Mutating a minibinder against a Ktedonobacter non-canonical purine NTP pyrophosphatase

The binder covers a surface where an exposed strand of the target runs beside a helix near the end of the chain. The target is a non-canonical purine NTP pyrophosphatase from Ktedonobacter, and the sequence here may be one domain of it. The 65-residue minibinder meets it mainly with its third strand and second helix. All structures and binding effects described here are computed, and none comes from an experiment.

Target sequence: MKNILFVTGNKDKLREVSELIPAVQGIDVDLPEIQELDAHKVIAAKLVEAQKYHSGAFLVEDTSLSLNGMGGLPGPLAKWFVRSIGIDGVYALSKTFGARATARTIVGYADENNNMLFFEGSLGGLVVPPRGTDGFGWDAIFQPDGHEKTFAEMSLEEKSQCSMRKIAIEGLRNYLSKRNAVEELSQIDS

Starting binder sequence: MEEIELDDLEDFFEEYNLSEQMRRLIRELARIYGEPDDGVFKIYVDGGRIYFRVGDNLRVVIDFR

Here is the predicted structure of the unmutated complex.
Amino acid sequence: MKNILFVTGNKDKLREVSELIPAVQGIDVDLPEIQELDAHKVIAAKLVEAQKYHSGAFLVEDTSLSLNGMGGLPGPLAKWFVRSIGIDGVYALSKTFGARATARTIVGYADENNNMLFFEGSLGGLVVPPRGTDGFGWDAIFQPDGHEKTFAEMSLEEKSQCSMRKIAIEGLRNYLSKRNAVEELSQIDS
Amino acid sequence: MEEIELDDLEDFFEEYNLSEQMRRLIRELARIYGEPDDGVFKIYVDGGRIYFRVGDNLRVVIDFR
Repeated sequence: MKNILFVTGNKDKLREVSELIPAVQGIDVDLPEIQELDAHKVIAAKLVEAQKYHSGAFLVEDTSLSLNGMGGLPGPLAKWFVRSIGIDGVYALSKTFGARATARTIVGYADENNNMLFFEGSLGGLVVPPRGTDGFGWDAIFQPDGHEKTFAEMSLEEKSQCSMRKIAIEGLRNYLSKRNAVEELSQIDS
Repeated sequence: MEEIELDDLEDFFEEYNLSEQMRRLIRELARIYGEPDDGVFKIYVDGGRIYFRVGDNLRVVIDFR
């Protein structure tokens, strides 16, 4: 199995991804986050930039929160909103624009031929008053559909049953295990 | 947004004059994700991207332009 370079400075994300795909190795390079509503463009820019540092296959990710009534905002910009106005500020926006929200993780994969694939895991839910102390970012204000807890109230095991990142990475894992199945059979000794 | 059927992928490739490398990649994605499993599977094209909707919570996407 070929090595895949996951560009992240977040050791928890690297651990989670590496447990699902053992061929993944982390590199800690600070990639630019372009200002764009279309997360595919954000991911593609990250992949292009990563290729300047190493050759090989690459994995990057972007996790976003969008208020459905705000035209997809903050979307990929969610970390800027949280940094600038806090999770209380994002919650306040939901009182004006509606609480219905989408949490999404997009995993971008670039193979050695620079083909780019996007694996998108998403969950619908509500932005609610902050509850809980676990997790990170906007976890305390996001209550996924089918659950009464915010992400920040969930145990690690509970959150893993509704993780956008896990959905996306399992999608990538399935692709990696099944791609070029005929050619892979002819290359059994590798 | 244009919905396409699995049987129409070759016509899609010709319509957009896709490279052989891209055609092989899309055929491979269709092979992996294109078989229905009691539920609705959907392939659609929008904005120079092809989308494979896999259940309720996963999409697999490729830029073909």

1. P36L replaces a binder loop proline that has no lasting contact with the target. Does this variant raise predicted affinity, lower it or leave it alone? It raises it, and the variant becomes the current lead. L36 only grazes the target's N174 and K178, so the gain may owe as much to freeing the loop from proline's rigid backbone as to new contact.

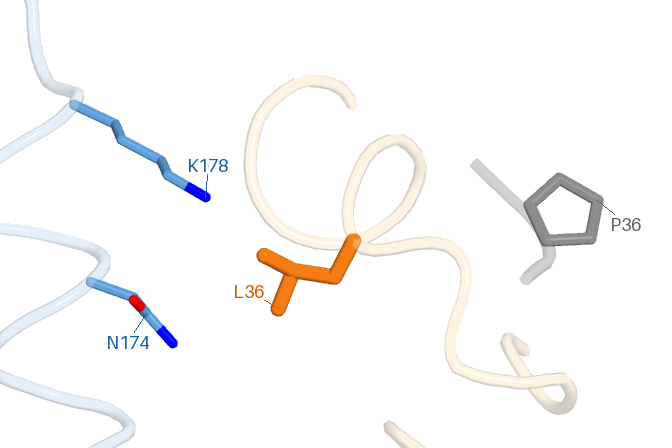
P36L is shown near target N174 and K178, with the old side chain gray, the new one orange and target residues blue. Here and below, any dashes link polar atoms that lie close in one sampled model; the description keeps to bonds found in a majority of the models.

2. Y51R changes a second-strand tyrosine that brushes target H40. R59K changes a third-strand arginine that lies near the like charge of target R104 and holds target E120 through packing, a salt bridge and a backbone hydrogen bond. If both mutations are made, does binding suffer? Yes, it is predicted to suffer greatly. The variant has no reliable bound position, so there are no new contacts to show which mutation is responsible.

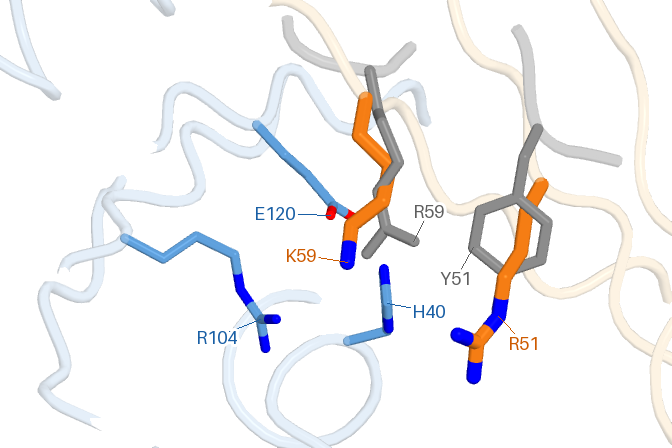
Y51R and R59K are overlaid on the current lead's pose, with target H40, R104 and E120.

3. Q21S and I32W both alter the binder's second helix, where Q21 lightly touches target N115 and I32 rests against target Y175 and K178. Is binding enhanced in this variant? No, predicted binding is diminished. S21 has no steady partner, W32 keeps the isoleucine's contacts and adds target R179, and binder Y33 loses its hydrogen bond to the backbone of target G171. The bulky tryptophan may nudge the helix, though the shorter serine could also contribute.

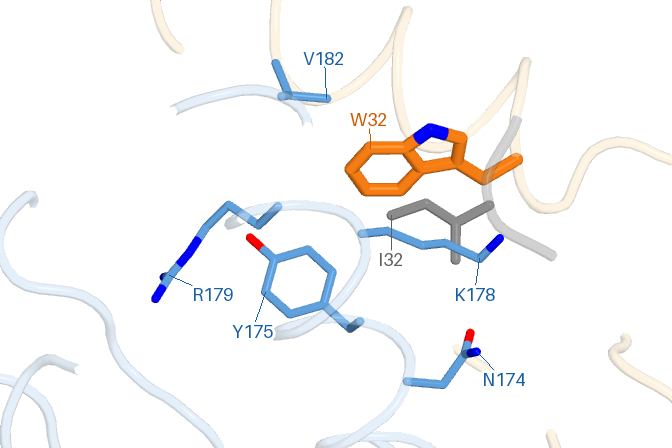
I32W is shown among target N174, Y175, K178, R179 and V182.

4. Y51K changes only the second-strand tyrosine that brushes target H40. Is it likely to compromise the binder's hold? Yes, the prediction is a severe loss, with no dependable placement on the target. So faint an original contact hardly explains this. Both variants with a positive residue here fare very poorly, suggesting that the ring supports the binder's fold or that the charge is unwelcome near target H40 and K41.

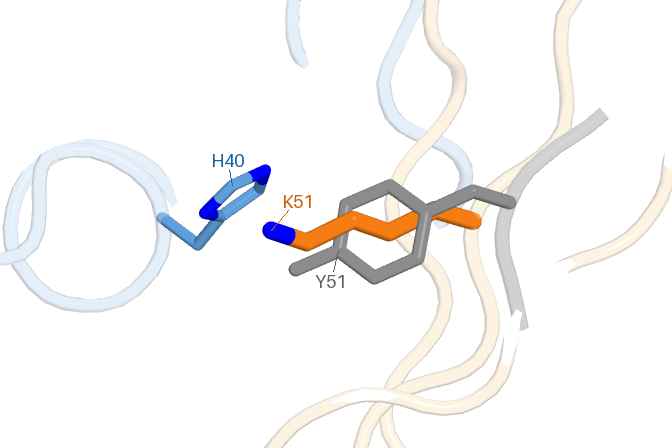
Y51K is overlaid on the current lead's pose beside target H40.

5. Y33F removes the hydroxyl from a second-helix tyrosine that hydrogen bonds to the target backbone at G171 and Y175. Is the variant affinity-enhancing, affinity-reducing or neutral? It is predicted to be about neutral, and the current lead stays. F33 nestles against target F119, G171, N174 and Y175, so ring packing may make up for the lost hydrogen bonding.

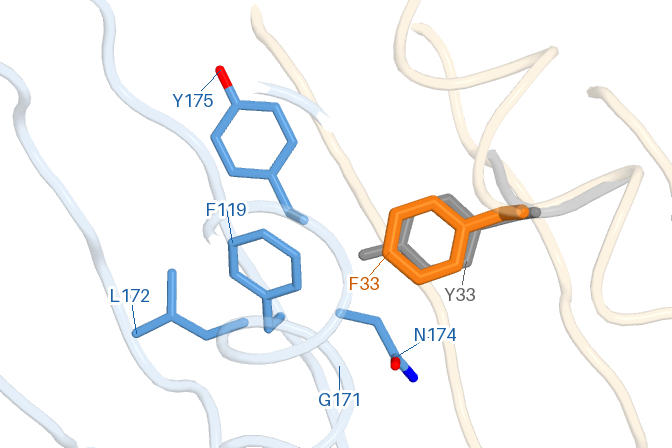
Y33F is shown with target F119, G171, L172, N174 and Y175.

6. Q21Y replaces the second-helix glutamine that just reaches target N115, and L58F replaces a third-strand leucine lying against target I167 and G171. Would binding suffer with these two mutations? No, computed binding improves, and this variant, which retains L36, becomes the current lead. Y21 hydrogen bonds to target N115 and packs against it, L185 and D189. F58 keeps the leucine's partners and adds target F119, although binder N57 no longer touches I167. Both rings plausibly cover more target surface, but neither can be credited separately.

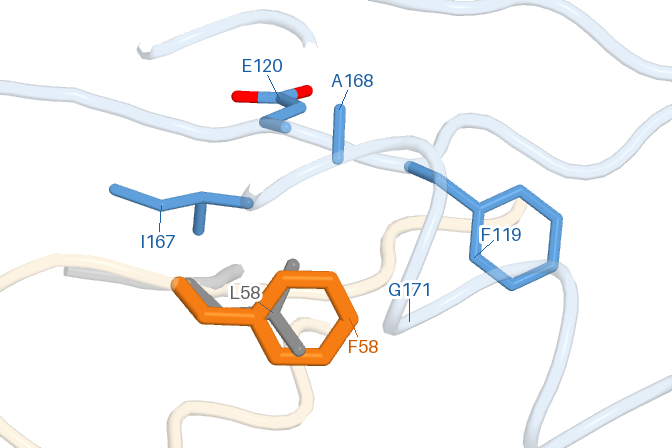
L58F is shown with target F119, E120, I167, A168 and G171.

7. K42R alters a first-strand lysine with no steady target contact, and D63F alters a third-strand aspartate that skims target F118. Does this pair enhance binding? No, modelled binding is weaker. R42 still has no partner, while F63 settles against target H40, A44 and F118, and binder R65 gains a hydrogen bond to target N115. However, binder Y21 and L29 lose their packing on N115 and L117 respectively, and binder R49 comes near the like charge of target K41. These costs may outweigh the added contact.

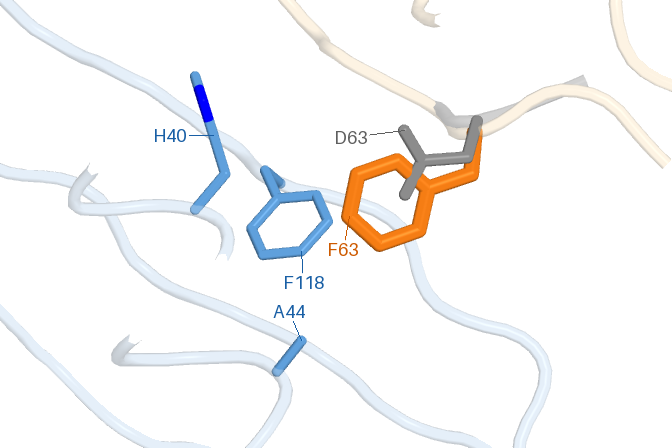
D63F is shown with target H40, A44 and F118.

8. R24W and E28L make two charged second-helix residues hydrophobic. R24 leans on target L185, and E28 on target R179 and V182. Are these mutations likely to loosen the binder's hold? Yes, the predicted hold is far weaker. The binder shifts, neither new side chain finds a steady contact, binder Y21 leaves target D189, and binder R31 loses its hydrogen bond to the backbone of target K178. The original charges may help steady and orient the helix.

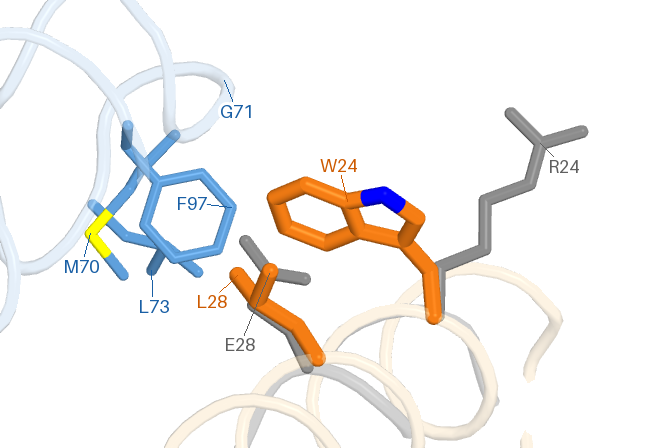
R24W and E28L are shown with target M70, G71, L73 and F97, the earlier binder overlaid on the variant's pose.

9. I32T shrinks the second-helix residue resting on target Y175 and K178, while D38P changes a binder loop residue with no regular target contact. Does predicted affinity rise, fall or stay level? It stays about level, and neither mutation is kept. T32 only grazes target N174 and K178, and the binder's Y21 packing on D189 and R31 hydrogen bond to K178 disappear. A new salt bridge from binder E35 to target K178 may offset these losses.

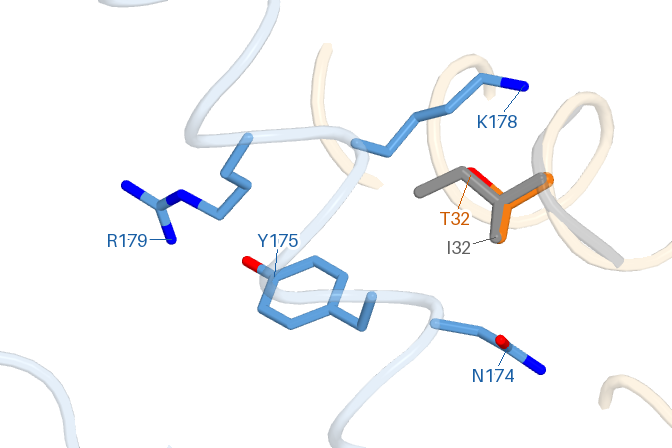
I32T is shown with target N174, Y175, K178 and R179.

10. V60M and D63Y enlarge two third-strand residues, a valine that sits on target F119 and an aspartate that skims target F118. If they are made, does binding suffer? Yes, predicted binding falls sharply, and no trustworthy bound arrangement emerges. Valine is compact and favors strands, so a longer methionine might disturb the pairing with the target's strand, but the tyrosine's share is unknown.

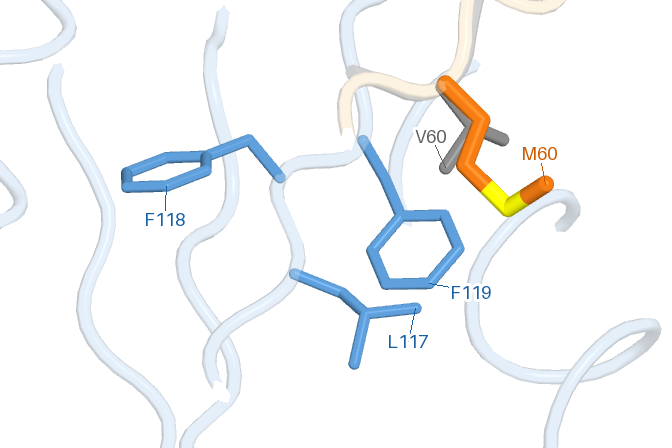
V60M is shown with target L117, F118 and F119.

11. K42R now comes alone, at the first-strand lysine that has no steady partner on the target. Is binding enhanced? No, it is diminished in the prediction. R42 also has no steady partner, so the contacts do not explain the loss. This mutation could account for the decline in variant 7, which therefore cannot be pinned on D63F.

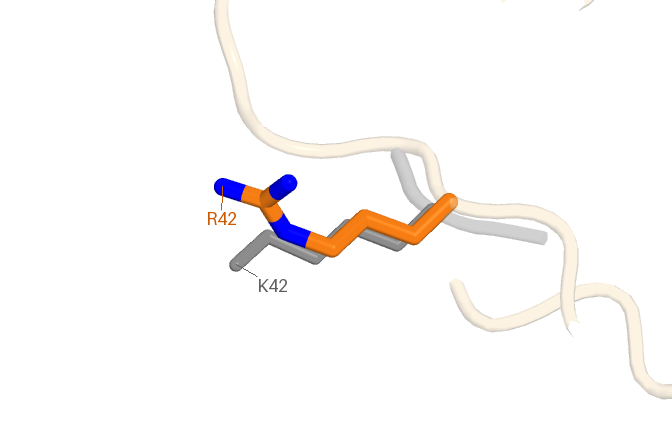
K42R is shown with no target residue close enough to draw.

12. I62L swaps a third-strand isoleucine, which lies against target L117, for its isomer. Would this compromise the binder's hold? Probably not, as the computed hold is about the same, and the current lead is retained. L62 still meets L117, although binder Y21 loses touch with target D189. This site seems to accept either branching pattern in a hydrophobic side chain of this size.

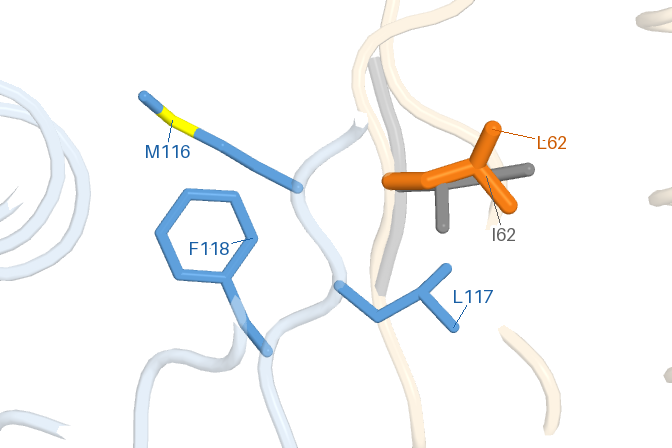
I62L is shown with target M116, L117 and F118.

13. R24M and L29N alter the second helix, where R24 contacts target L185 and L29 packs against target L117 and Y175. Does the variant count as affinity-enhancing, affinity-reducing or neutral? It is predicted to be strongly affinity-reducing, and its position on the target is uncertain. Polar asparagine is probably a poor match for the hydrophobic patch that leucine covers. Still, R24 is also replaced in variant 8, so its loss may matter too.

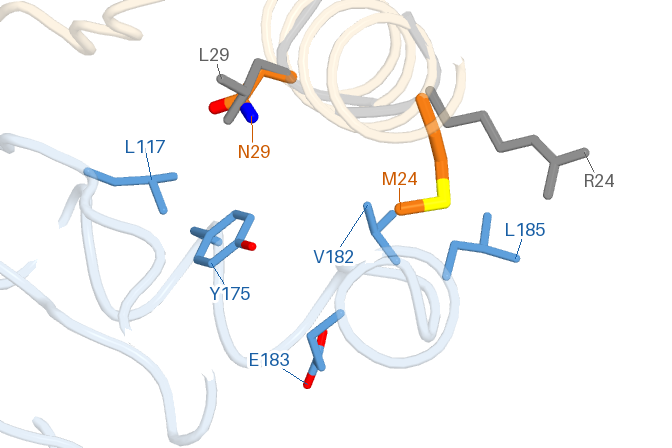
R24M and L29N are overlaid on the current lead's pose, with target L117, Y175, V182, E183 and L185.

14. R31E reverses the charge of a second-helix arginine that hydrogen bonds to the backbone of target K178. Would binding suffer from this mutation? Yes, it is expected to weaken. E31 forms a salt bridge with K178, but binder Y21 loses its hydrogen bond to target N115 and its packing on N115 and D189. Trading a backbone contact for a flexible lysine side chain may change how the whole helix sits.

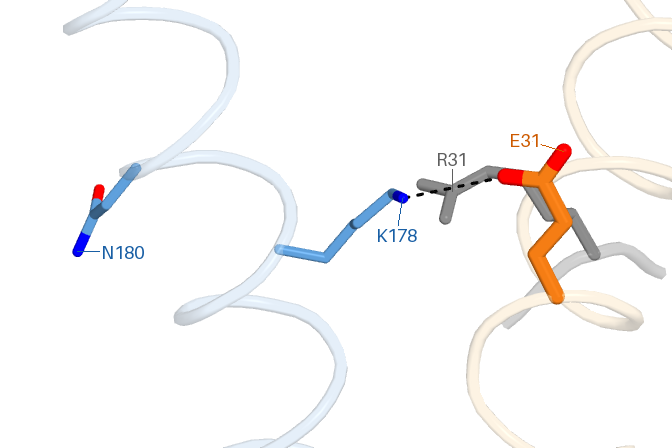
R31E is shown with target K178 and N180.

15. I50L changes a second-strand isoleucine that makes no sustained contact with the target. Does it enhance binding? No, predicted binding is essentially unaltered, and the mutation is not kept. L50 likewise has no steady target contact and probably fills the same role within the binder.

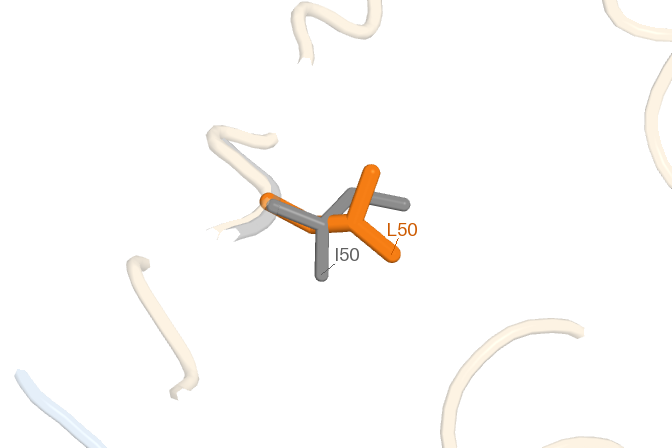
I50L is shown with no target residue near enough to include.

The best design overall is variant 6, which carries Q21Y, P36L and L58F. It is predicted to bind far better than the starting design, and its interface is modelled with confidence.

Final binder sequence: MEEIELDDLEDFFEEYNLSEYMRRLIRELARIYGELDDGVFKIYVDGGRIYFRVGDNFRVVIDFR

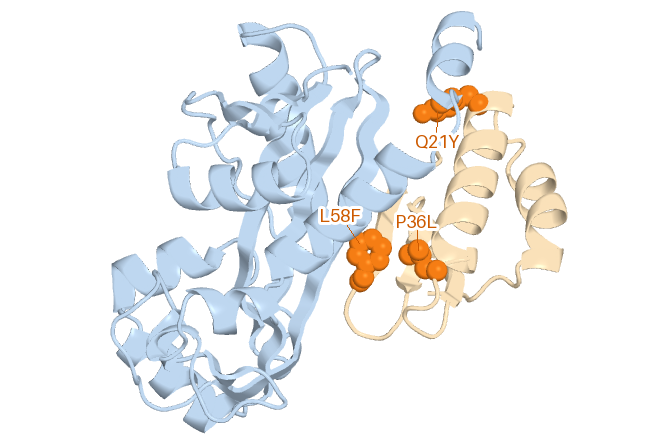
The final complex is shown with the target pale blue, the binder pale orange and the side chains that differ from the start as orange spheres.

The predictions favor a binder that pairs a strand with the target's exposed strand, with backbone hydrogen bonds from binder N57, R59 and V61 to target S122, E120 and F118. Along that binder strand, the favored design has an aromatic ring at 58 against target F119, I167 and G171, a compact valine at 60, and an isoleucine at 62 against target L117, where leucine serves about as well. Binder arginines at 49 and 59 add salt bridges to target D38 and E120.

On the binder's second helix, the predictions favor tyrosine at 21, tested together with F58, along with a hydrophobic leucine at 29, arginine at 31 for the backbone of target K178, and either tyrosine or phenylalanine at 33. A modest side chain appears sufficient at 32, and leucine is preferred to proline in the following loop at 36. The predictions argue against a positive residue in place of Y51, arginine at 42 and glutamate at 31. Less certainly, because these mutations come in pairs, they also discourage hydrophobic replacements for R24 and E28, a polar residue at 29, and extra bulk at 32 or 60.